An isoleucine is the landmark of this site: a greasy side chain on a target helix, with acidic residues to one side of it and lysines to the other. The target is an Rrf2 family transcriptional regulator from Halobacteriovoraceae, and the sequence shown may be only one of its domains. Both the complexes and the binding outcomes described here are computed from models, not measured at a bench.

Target sequence: MKKNSRTSVAIHSVLHLSMMDRPVTSEELGQCQNTNPVMIRRILGDLKKAEIVDSEKGHGGGWILLKSPKAITFQDIFMALNDSLLPSPIELDEGENCLIMKEICSTMDEFLDEAEILLAKKLSKITIQSLINQIPKTN

The binder is a nanobody, a single antibody domain that reaches its target mostly through three loops, CDR1, CDR2 and CDR3. Residues are numbered sequentially along each chain, not by an antibody scheme.

Starting nanobody: QVQLQESGGGLVQPGGSLRLSCAASGDVSSINLMGWYRQSPGKQRELVATINSLGMALHVYSVKGRFTISRENAKNAWYLQMNSLKPEDTGVYYCHAIRYNAEESWGQGTQVTVSS

Modelled complex:
Amino acid sequence: MKKNSRTSVAIHSVLHLSMMDRPVTSEELGQCQNTNPVMIRRILGDLKKAEIVDSEKGHGGGWILLKSPKAITFQDIFMALNDSLLPSPIELDEGENCLIMKEICSTMDEFLDEAEILLAKKLSKITIQSLINQIPKTN
Amino acid sequence: QVQLQESGGGLVQPGGSLRLSCAASGDVSSINLMGWYRQSPGKQRELVATINSLGMALHVYSVKGRFTISRENAKNAWYLQMNSLKPEDTGVYYCHAIRYNAEESWGQGTQVTVSS
């Protein structure tokens, strides 16, 4: 099986929070996804900075949603994590002394930026609520 | 229902600047993604920039570094700051909104002309 990406973990966590009437701890979210609670806290910290979630302290505390699942899109989550939708095609390294290689990387990044904005528009049409609607109800 | 009205277009010399405004009315809280499109003479309408409800913006390659989309929540308005304008930027600029229910709304457009 492929490892969970940051975006996959974030979407799963937001979905989990949307289905609970209470705060959910990083440990609980991590166990459901088989993911380290430290990783969960880092990812949800990014979502907190974007005001998608918040944390409650104390007994019975944990993470909560700040927005309705109808108002949270895949695009919102992806942008909040500050991750590229497309992998960086070329990662510059110590060989960056070559001006030709730097020009190639710059050119490729520019074209991929246009592709990313189009993909982001498509992702803006997928809400967390639409995922909830696709989940078979238990009992 | 959301209604959009653009303003701020006009005639400008190459290298100049304009600021387009888009005023939204109606069910503004339902707006998920806002954008600017432009239609050059003889071409199809094309996306220029978007900004989501969290204020995070994306710009297409041809305008990156020259144009900036922004949002002012208190006024239910957003803007396209256009700097270093080129003749190729000439066209009709449309404000666009996508609501959370996926419905789209368009403004009537504002003309931008870049010529000496």

The isoleucine is I117 of the target. In the starting model, the binder's L58 in CDR2 and its framework residues L47 and V60 gather on it. On the acidic side, the binder's K64 forms a salt bridge with the target's D113. On the basic side, the binder's E104 pairs with K125, while L33, Y37 and I98 all meet K121. CDR2 also covers a neighboring helix, where N52 hydrogen-bonds to Q75, L54 rests on I52 and D76, and M56 reaches M79. Each variant below changes one or two residues of the incumbent, the best design so far.

One variant combines S to D at position 29 with I to V at position 98. S29, in CDR1, has no steady contact with the target. I98, in CDR3, lies against the alkyl parts of the target's K121 and K125. The predicted effect is strongly negative, and the incumbent stays. The model finds no reliable placement for either new residue. Valine is smaller than isoleucine and may cover the lysines less well, but D29 arrives at the same time, so the cause stays open.

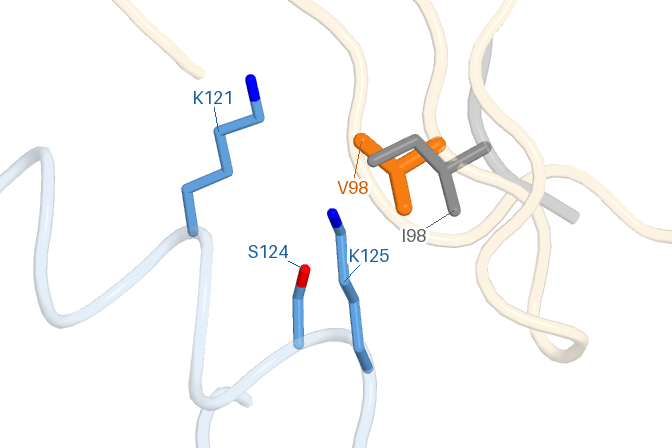
I to V at position 98, shown with the target's K121, S124 and K125 (old side chain gray, new one orange, target residues blue). Only one of the repeated predictions is pictured each time, with dashes for its possible hydrogen bonds; the discussion ignores those that don't recur across predictions.

The next variant pairs H to A at position 59, at the end of CDR2, with H to Q at position 96, where CDR3 begins. Both histidines sit at the margin of the interface: H59 only grazes the target's I117, and H96 only grazes K121. The predicted effect is positive, so A59 and Q96 join the incumbent. The new residues touch the same partners just as lightly. The differences appear nearby, where T50 now rests on I117 and A102 on K125. Perhaps the smaller A59 lets the surrounding contacts settle, but the two replacements are not separated.

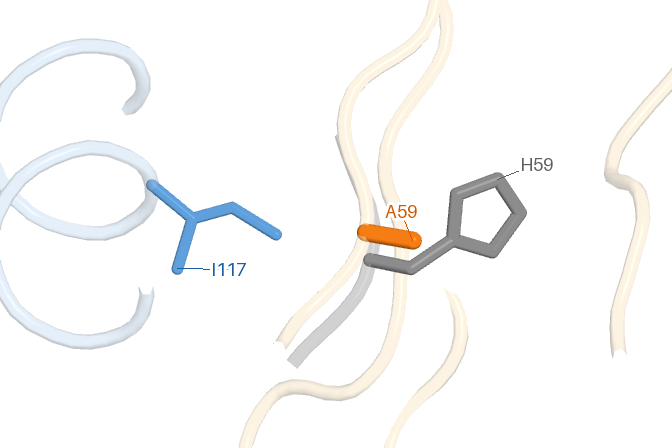
H to A at position 59, beside the target's I117.

L to I at position 58 tests the center of CDR2. L58 fills the space between the target's M79 and I117. Here the predicted effect is strongly negative, and the incumbent keeps its leucine. No dependable pose emerges. Isoleucine is about as large and as greasy as leucine, so the likely problem is its different branching, which suggests that the shape of the side chain matters here.

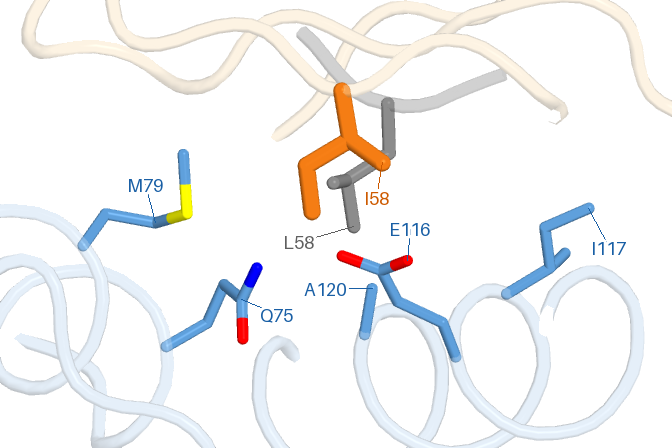
L to I at position 58, among the target's Q75, M79, E116, I117 and A120.

Another variant makes two replacements, N to L at position 32 and L to K at position 54. N32, in CDR1, hydrogen-bonds through its side chain to the backbone of the target's S124. L54, in CDR2, lies on I52, K67 and D76. The variant is not carried forward: its predicted effect is strongly negative, and the modelled complex is no longer trustworthy. Leucine cannot replace the hydrogen bond of N32, which may be part of the reason. What K54 contributes cannot be told from this pair.

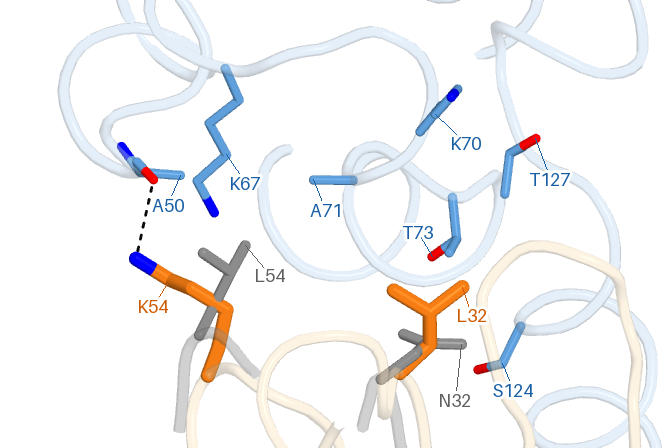
N to L at position 32 and L to K at position 54, with the target's A50, K67, K70, A71, T73, S124 and T127.

Position 58 is changed again, this time L to V, together with A to V at position 102 in CDR3. L58 still bridges the target's M79 and I117, and A102 rests on K125. Again the predicted effect is strongly negative, and the incumbent is unchanged. Neither valine has a confident position in the model. V58 is shorter than leucine and probably fills the space between M79 and I117 less completely, though V102 could also share the blame.

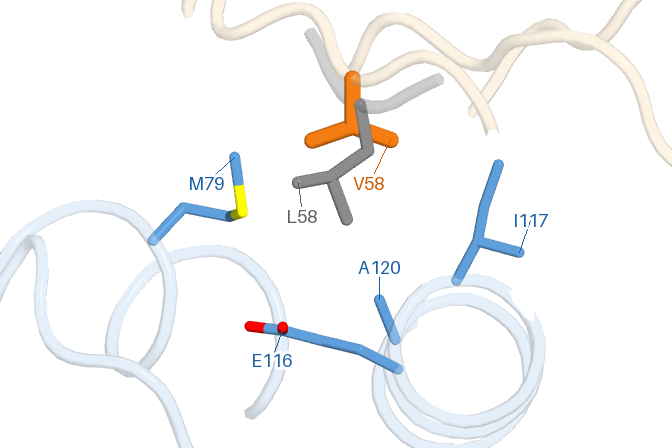
L to V at position 58, laid onto the earlier design's pose near the target's M79, E116, I117 and A120.

The same leucine can also be made larger, with L to F at position 58 as the only change. The residue being replaced has the same two neighbors, M79 and I117 of the target. The predicted effect is strongly negative, so L58 remains. The model cannot place the complex with confidence. The aromatic ring is bulkier and flatter than leucine, and it likely does not fit the space that leucine fills.

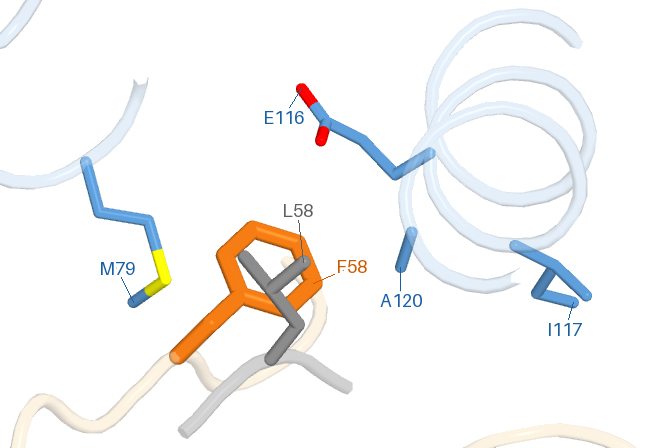
L to F at position 58, against the target's M79, E116, I117 and A120.

N to D at position 32 returns to CDR1 with a single, nearly size-neutral replacement. N32 is still the residue that hydrogen-bonds to the backbone of the target's S124. For this variant the predicted effect is strongly negative, and the incumbent holds. No reliable contact is modelled for D32. Since the two side chains are so close in size, the likely culprit is the exchange of a neutral amide for a negative charge.

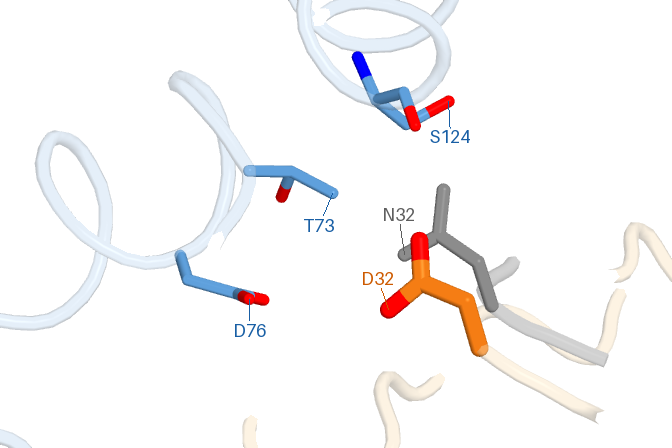
N to D at position 32, near the target's T73, D76 and S124.

In CDR3, Y to T at position 100 swaps a large aromatic residue for a small polar one. Y100 lies on the target's A71 and T73. The predicted effect is positive, and T100 enters the incumbent. T100 itself now touches K70, but the wider change is in its surroundings. N32 moves its hydrogen bond from the backbone of S124 to the backbone of K70 and also rests on T73, while L58 adds E116. L33 gives up K121. The gain probably comes from this regrouping more than from T100 alone.

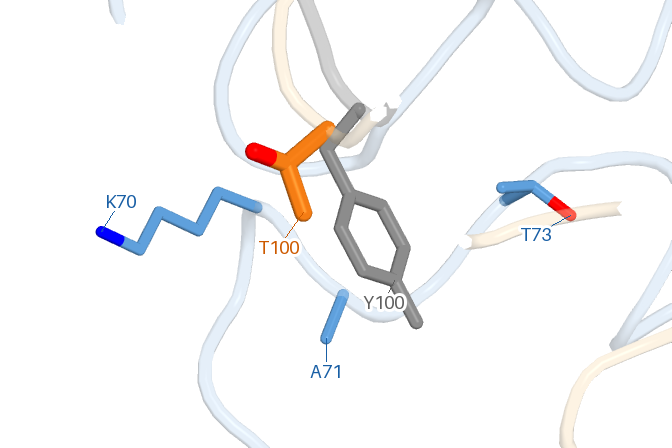
Y to T at position 100, with the target's K70, A71 and T73.

A further variant restores two histidines at once, A to H at position 59 and Q to H at position 96. A59 lightly touches the target's D113 and I117, and Q96 lightly touches K121. The predicted effect is negative, though not as severe as in several variants above, and the incumbent keeps A59 and Q96. H59 still grazes I117 and H96 still grazes K121. What disappears is the hydrogen bond between N52 and the target's Q75, a plausible part of the cost. The result agrees with the earlier one for this pair, and again the two positions are not separated.

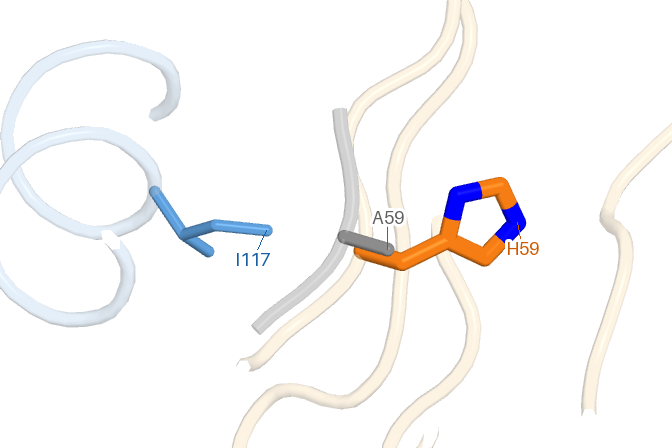
A to H at position 59, beside the target's I117.

L to F at position 33 in CDR1 comes together with R to L at position 99 in CDR3. L33 rests on the target's S124, while R99 has no steady contact. The predicted effect is positive, and both replacements are carried forward. F33 spreads over Q75, A120, K121 and S124, whereas L99 still touches nothing steadily. K64 loses its packing against D113. The larger aromatic surface of F33 is the likely source of the gain, but a contribution from L99 cannot be excluded.

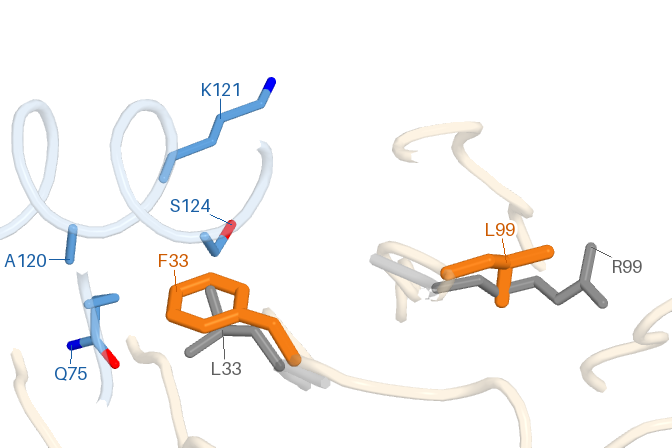
L to F at position 33 and R to L at position 99, with the target's Q75, A120, K121 and S124.

Two larger aromatic residues come next: L to F at position 54 and T to W at position 100. L54 covers the target's I52, K67 and D76, and T100 touches K70. The predicted effect is neutral, so the incumbent is kept. F54 holds the old contacts and adds E51, while W100 stays on K70. N52 gains a hydrogen bond to D76 and M56 reaches A50, but I98 lets go of S124. Extra aromatic surface brings new contacts here without a predicted benefit, perhaps because others are lost.

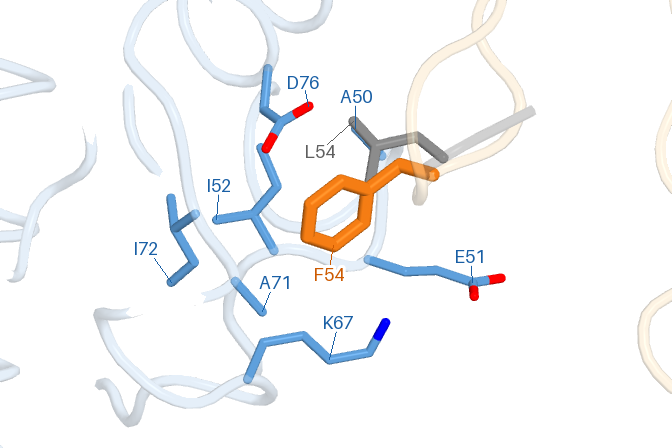
L to F at position 54, around the target's A50, E51, I52, K67, A71, I72 and D76.

T to F at position 50 puts a large ring at the start of CDR2. T50 is a small residue resting on the target's I117. The predicted effect is strongly negative, and T50 stays. F50 has contacts of its own, with Q75, M79 and A120, and N52 picks up a hydrogen bond to D76. But F33 loses Q75 and A120, and L47 loses K121. The bulky newcomer probably takes space that F33 was using.

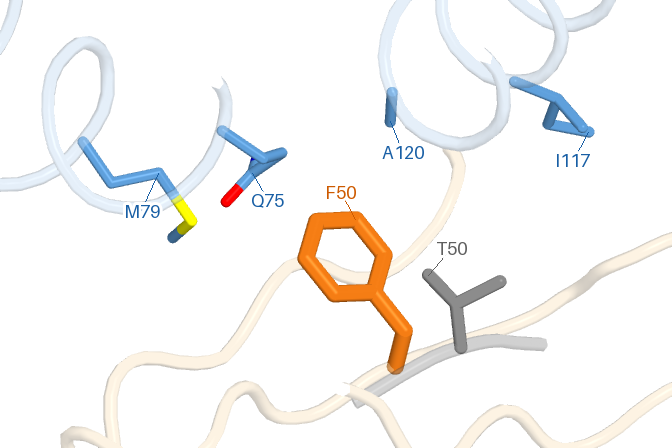
T to F at position 50, with the target's Q75, M79, I117 and A120.

Two positively charged residues are then tried together, T to K at position 50 and L to R at position 58. T50 meets the target's I117, and L58 meets M79, E116 and I117. The predicted effect is strongly negative, and the incumbent does not change. Neither residue has a trustworthy position in the model. Long charged side chains are likely a poor match for greasy I117 and M79, even with the acidic E116 close by.

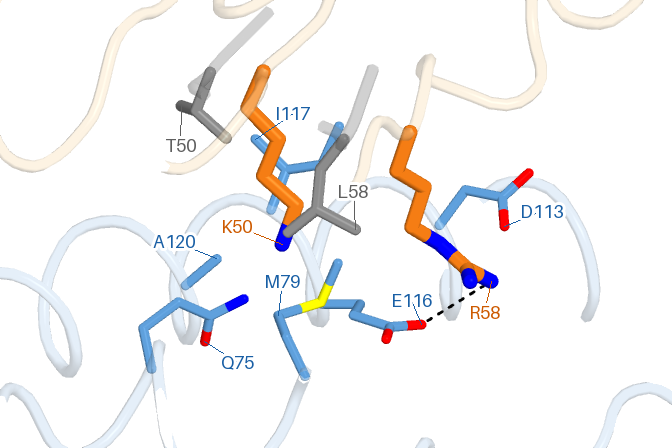
T to K at position 50 and L to R at position 58, near the target's Q75, M79, D113, E116, I117 and A120.

N to E at position 52 changes the CDR2 residue that hydrogen-bonds to the target's Q75. The predicted effect is strongly negative, so N52 is retained. E52 brings its negative charge close to that of D76. S53 gains a hydrogen bond to D76 and K64 packs on D113, yet F33 loses Q75, M56 loses A80 and L58 loses M79. A longer, negatively charged side chain probably sits badly beside D76.

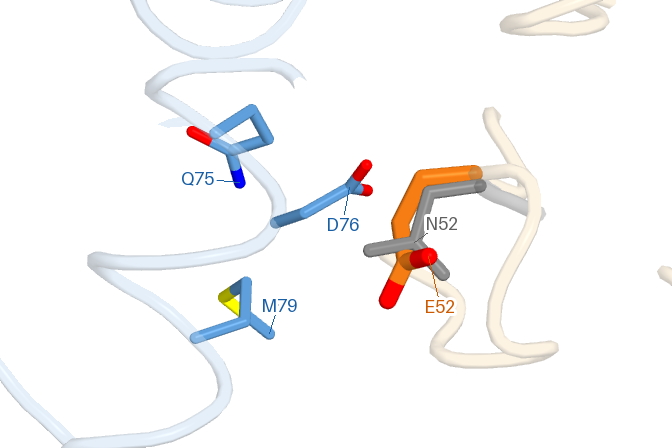
N to E at position 52, facing the target's Q75, D76 and M79.

T to E at position 100 places an acid where T100 rests on the target's K70. The predicted effect is neutral, and the incumbent keeps threonine. E100 stays on K70 and adds a salt bridge to it. Opposite charges suit each other, but the attraction may be offset by the cost of pulling both groups away from water.

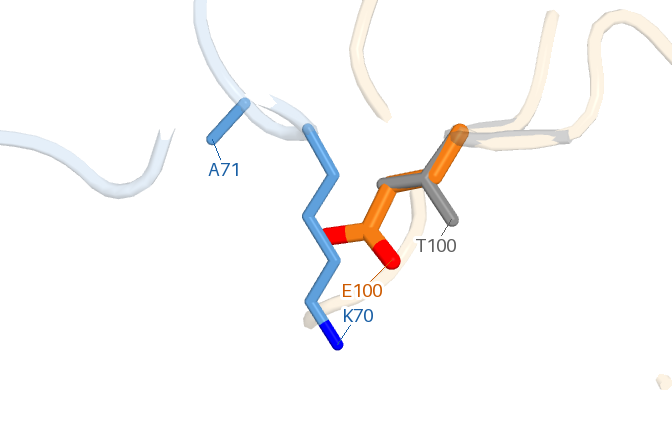
T to E at position 100, with the target's K70 and A71.

N to D at position 52 is combined with S to G at position 53. N52 hydrogen-bonds to the target's Q75, and S53 only brushes K67, A71 and D76. There is no clear change in predicted effect, and neither replacement is adopted. D52 puts a negative charge near D76, much as E52 does, but G53 now makes a hydrogen bond to D76 through its own backbone. L54 gains A50, M79 and A80 while losing K67, F33 loses Q75, and M56 loses A80. The shorter acid and the new contacts may together balance the repulsion.

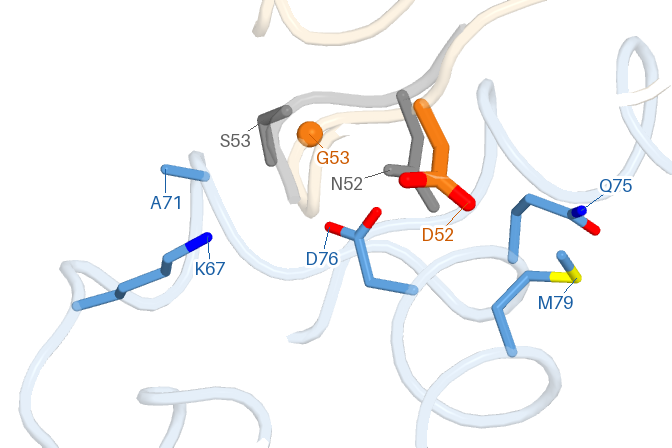
N to D at position 52 and S to G at position 53, near the target's K67, A71, Q75, D76 and M79.

The best design overall is therefore the incumbent with F33, A59, Q96, L99 and T100. Compared with the start, its predicted effect is strongly positive, and its interface is modelled with confidence.

Final nanobody: QVQLQESGGGLVQPGGSLRLSCAASGDVSSINFMGWYRQSPGKQRELVATINSLGMALAVYSVKGRFTISRENAKNAWYLQMNSLKPEDTGVYYCQAILTNAEESWGQGTQVTVSS

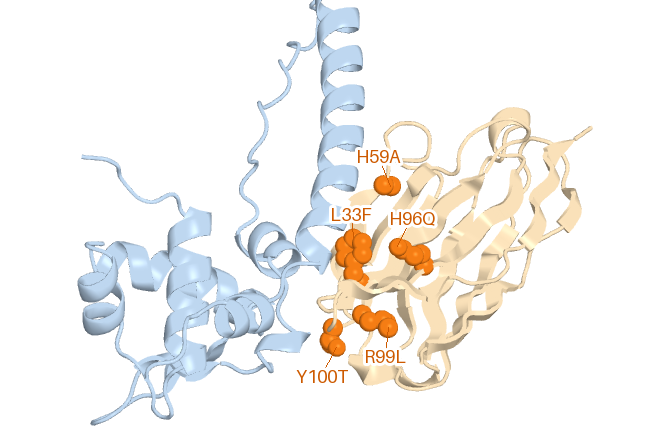
The whole final complex, with the target in pale blue, the binder in pale orange and the side chains that differ from the start as orange spheres.

What the predictions favor on this target is a closely fitted greasy center with matched polar contacts around it. Position 58 carries that center and calls for leucine against M79 and I117. Isoleucine and phenylalanine each fail there alone, and valine and arginine fail in pairs. Beside it, position 50 should stay small: phenylalanine alone is strongly unfavorable, and lysine is no better in its pair. L47 and V60 complete the cover over I117, though neither is tested.

Position 32 wants the neutral, hydrogen-bonding side chain of asparagine, which finds a backbone partner in both the starting and final models. Aspartate alone is strongly unfavorable there, and leucine fares no better in its pair. Position 33 appears to reward a broad aromatic residue over Q75, A120, K121 and S124, with the caveat that F33 arrives together with L99. At position 52, asparagine suits Q75, and glutamate should be avoided near D76. Aspartate is tolerated only in the company of G53, so negative charge alone does not settle the matter.

Other positions are more forgiving or less certain. At position 100, threonine is favored over tyrosine, glutamate is neutral, and tryptophan is neutral when paired with F54. Position 54 accepts leucine, and phenylalanine in that same pair, while lysine there is tried only in a failed pair. Alanine at 59 and glutamine at 96 are favored over histidines as a pair, in two separate comparisons. Isoleucine at 98 and alanine at 102 are sensible to keep, since valine at either appears only in failed pairs.

At the edges, charge should be matched: a basic residue such as K64 facing D113, and an acidic one such as E104 facing K121 and K125. These pairings persist into the final model but are never tested by replacement. The main things to avoid are reshaping L58, crowding position 50, and placing an acid at position 32 or a long one at position 52.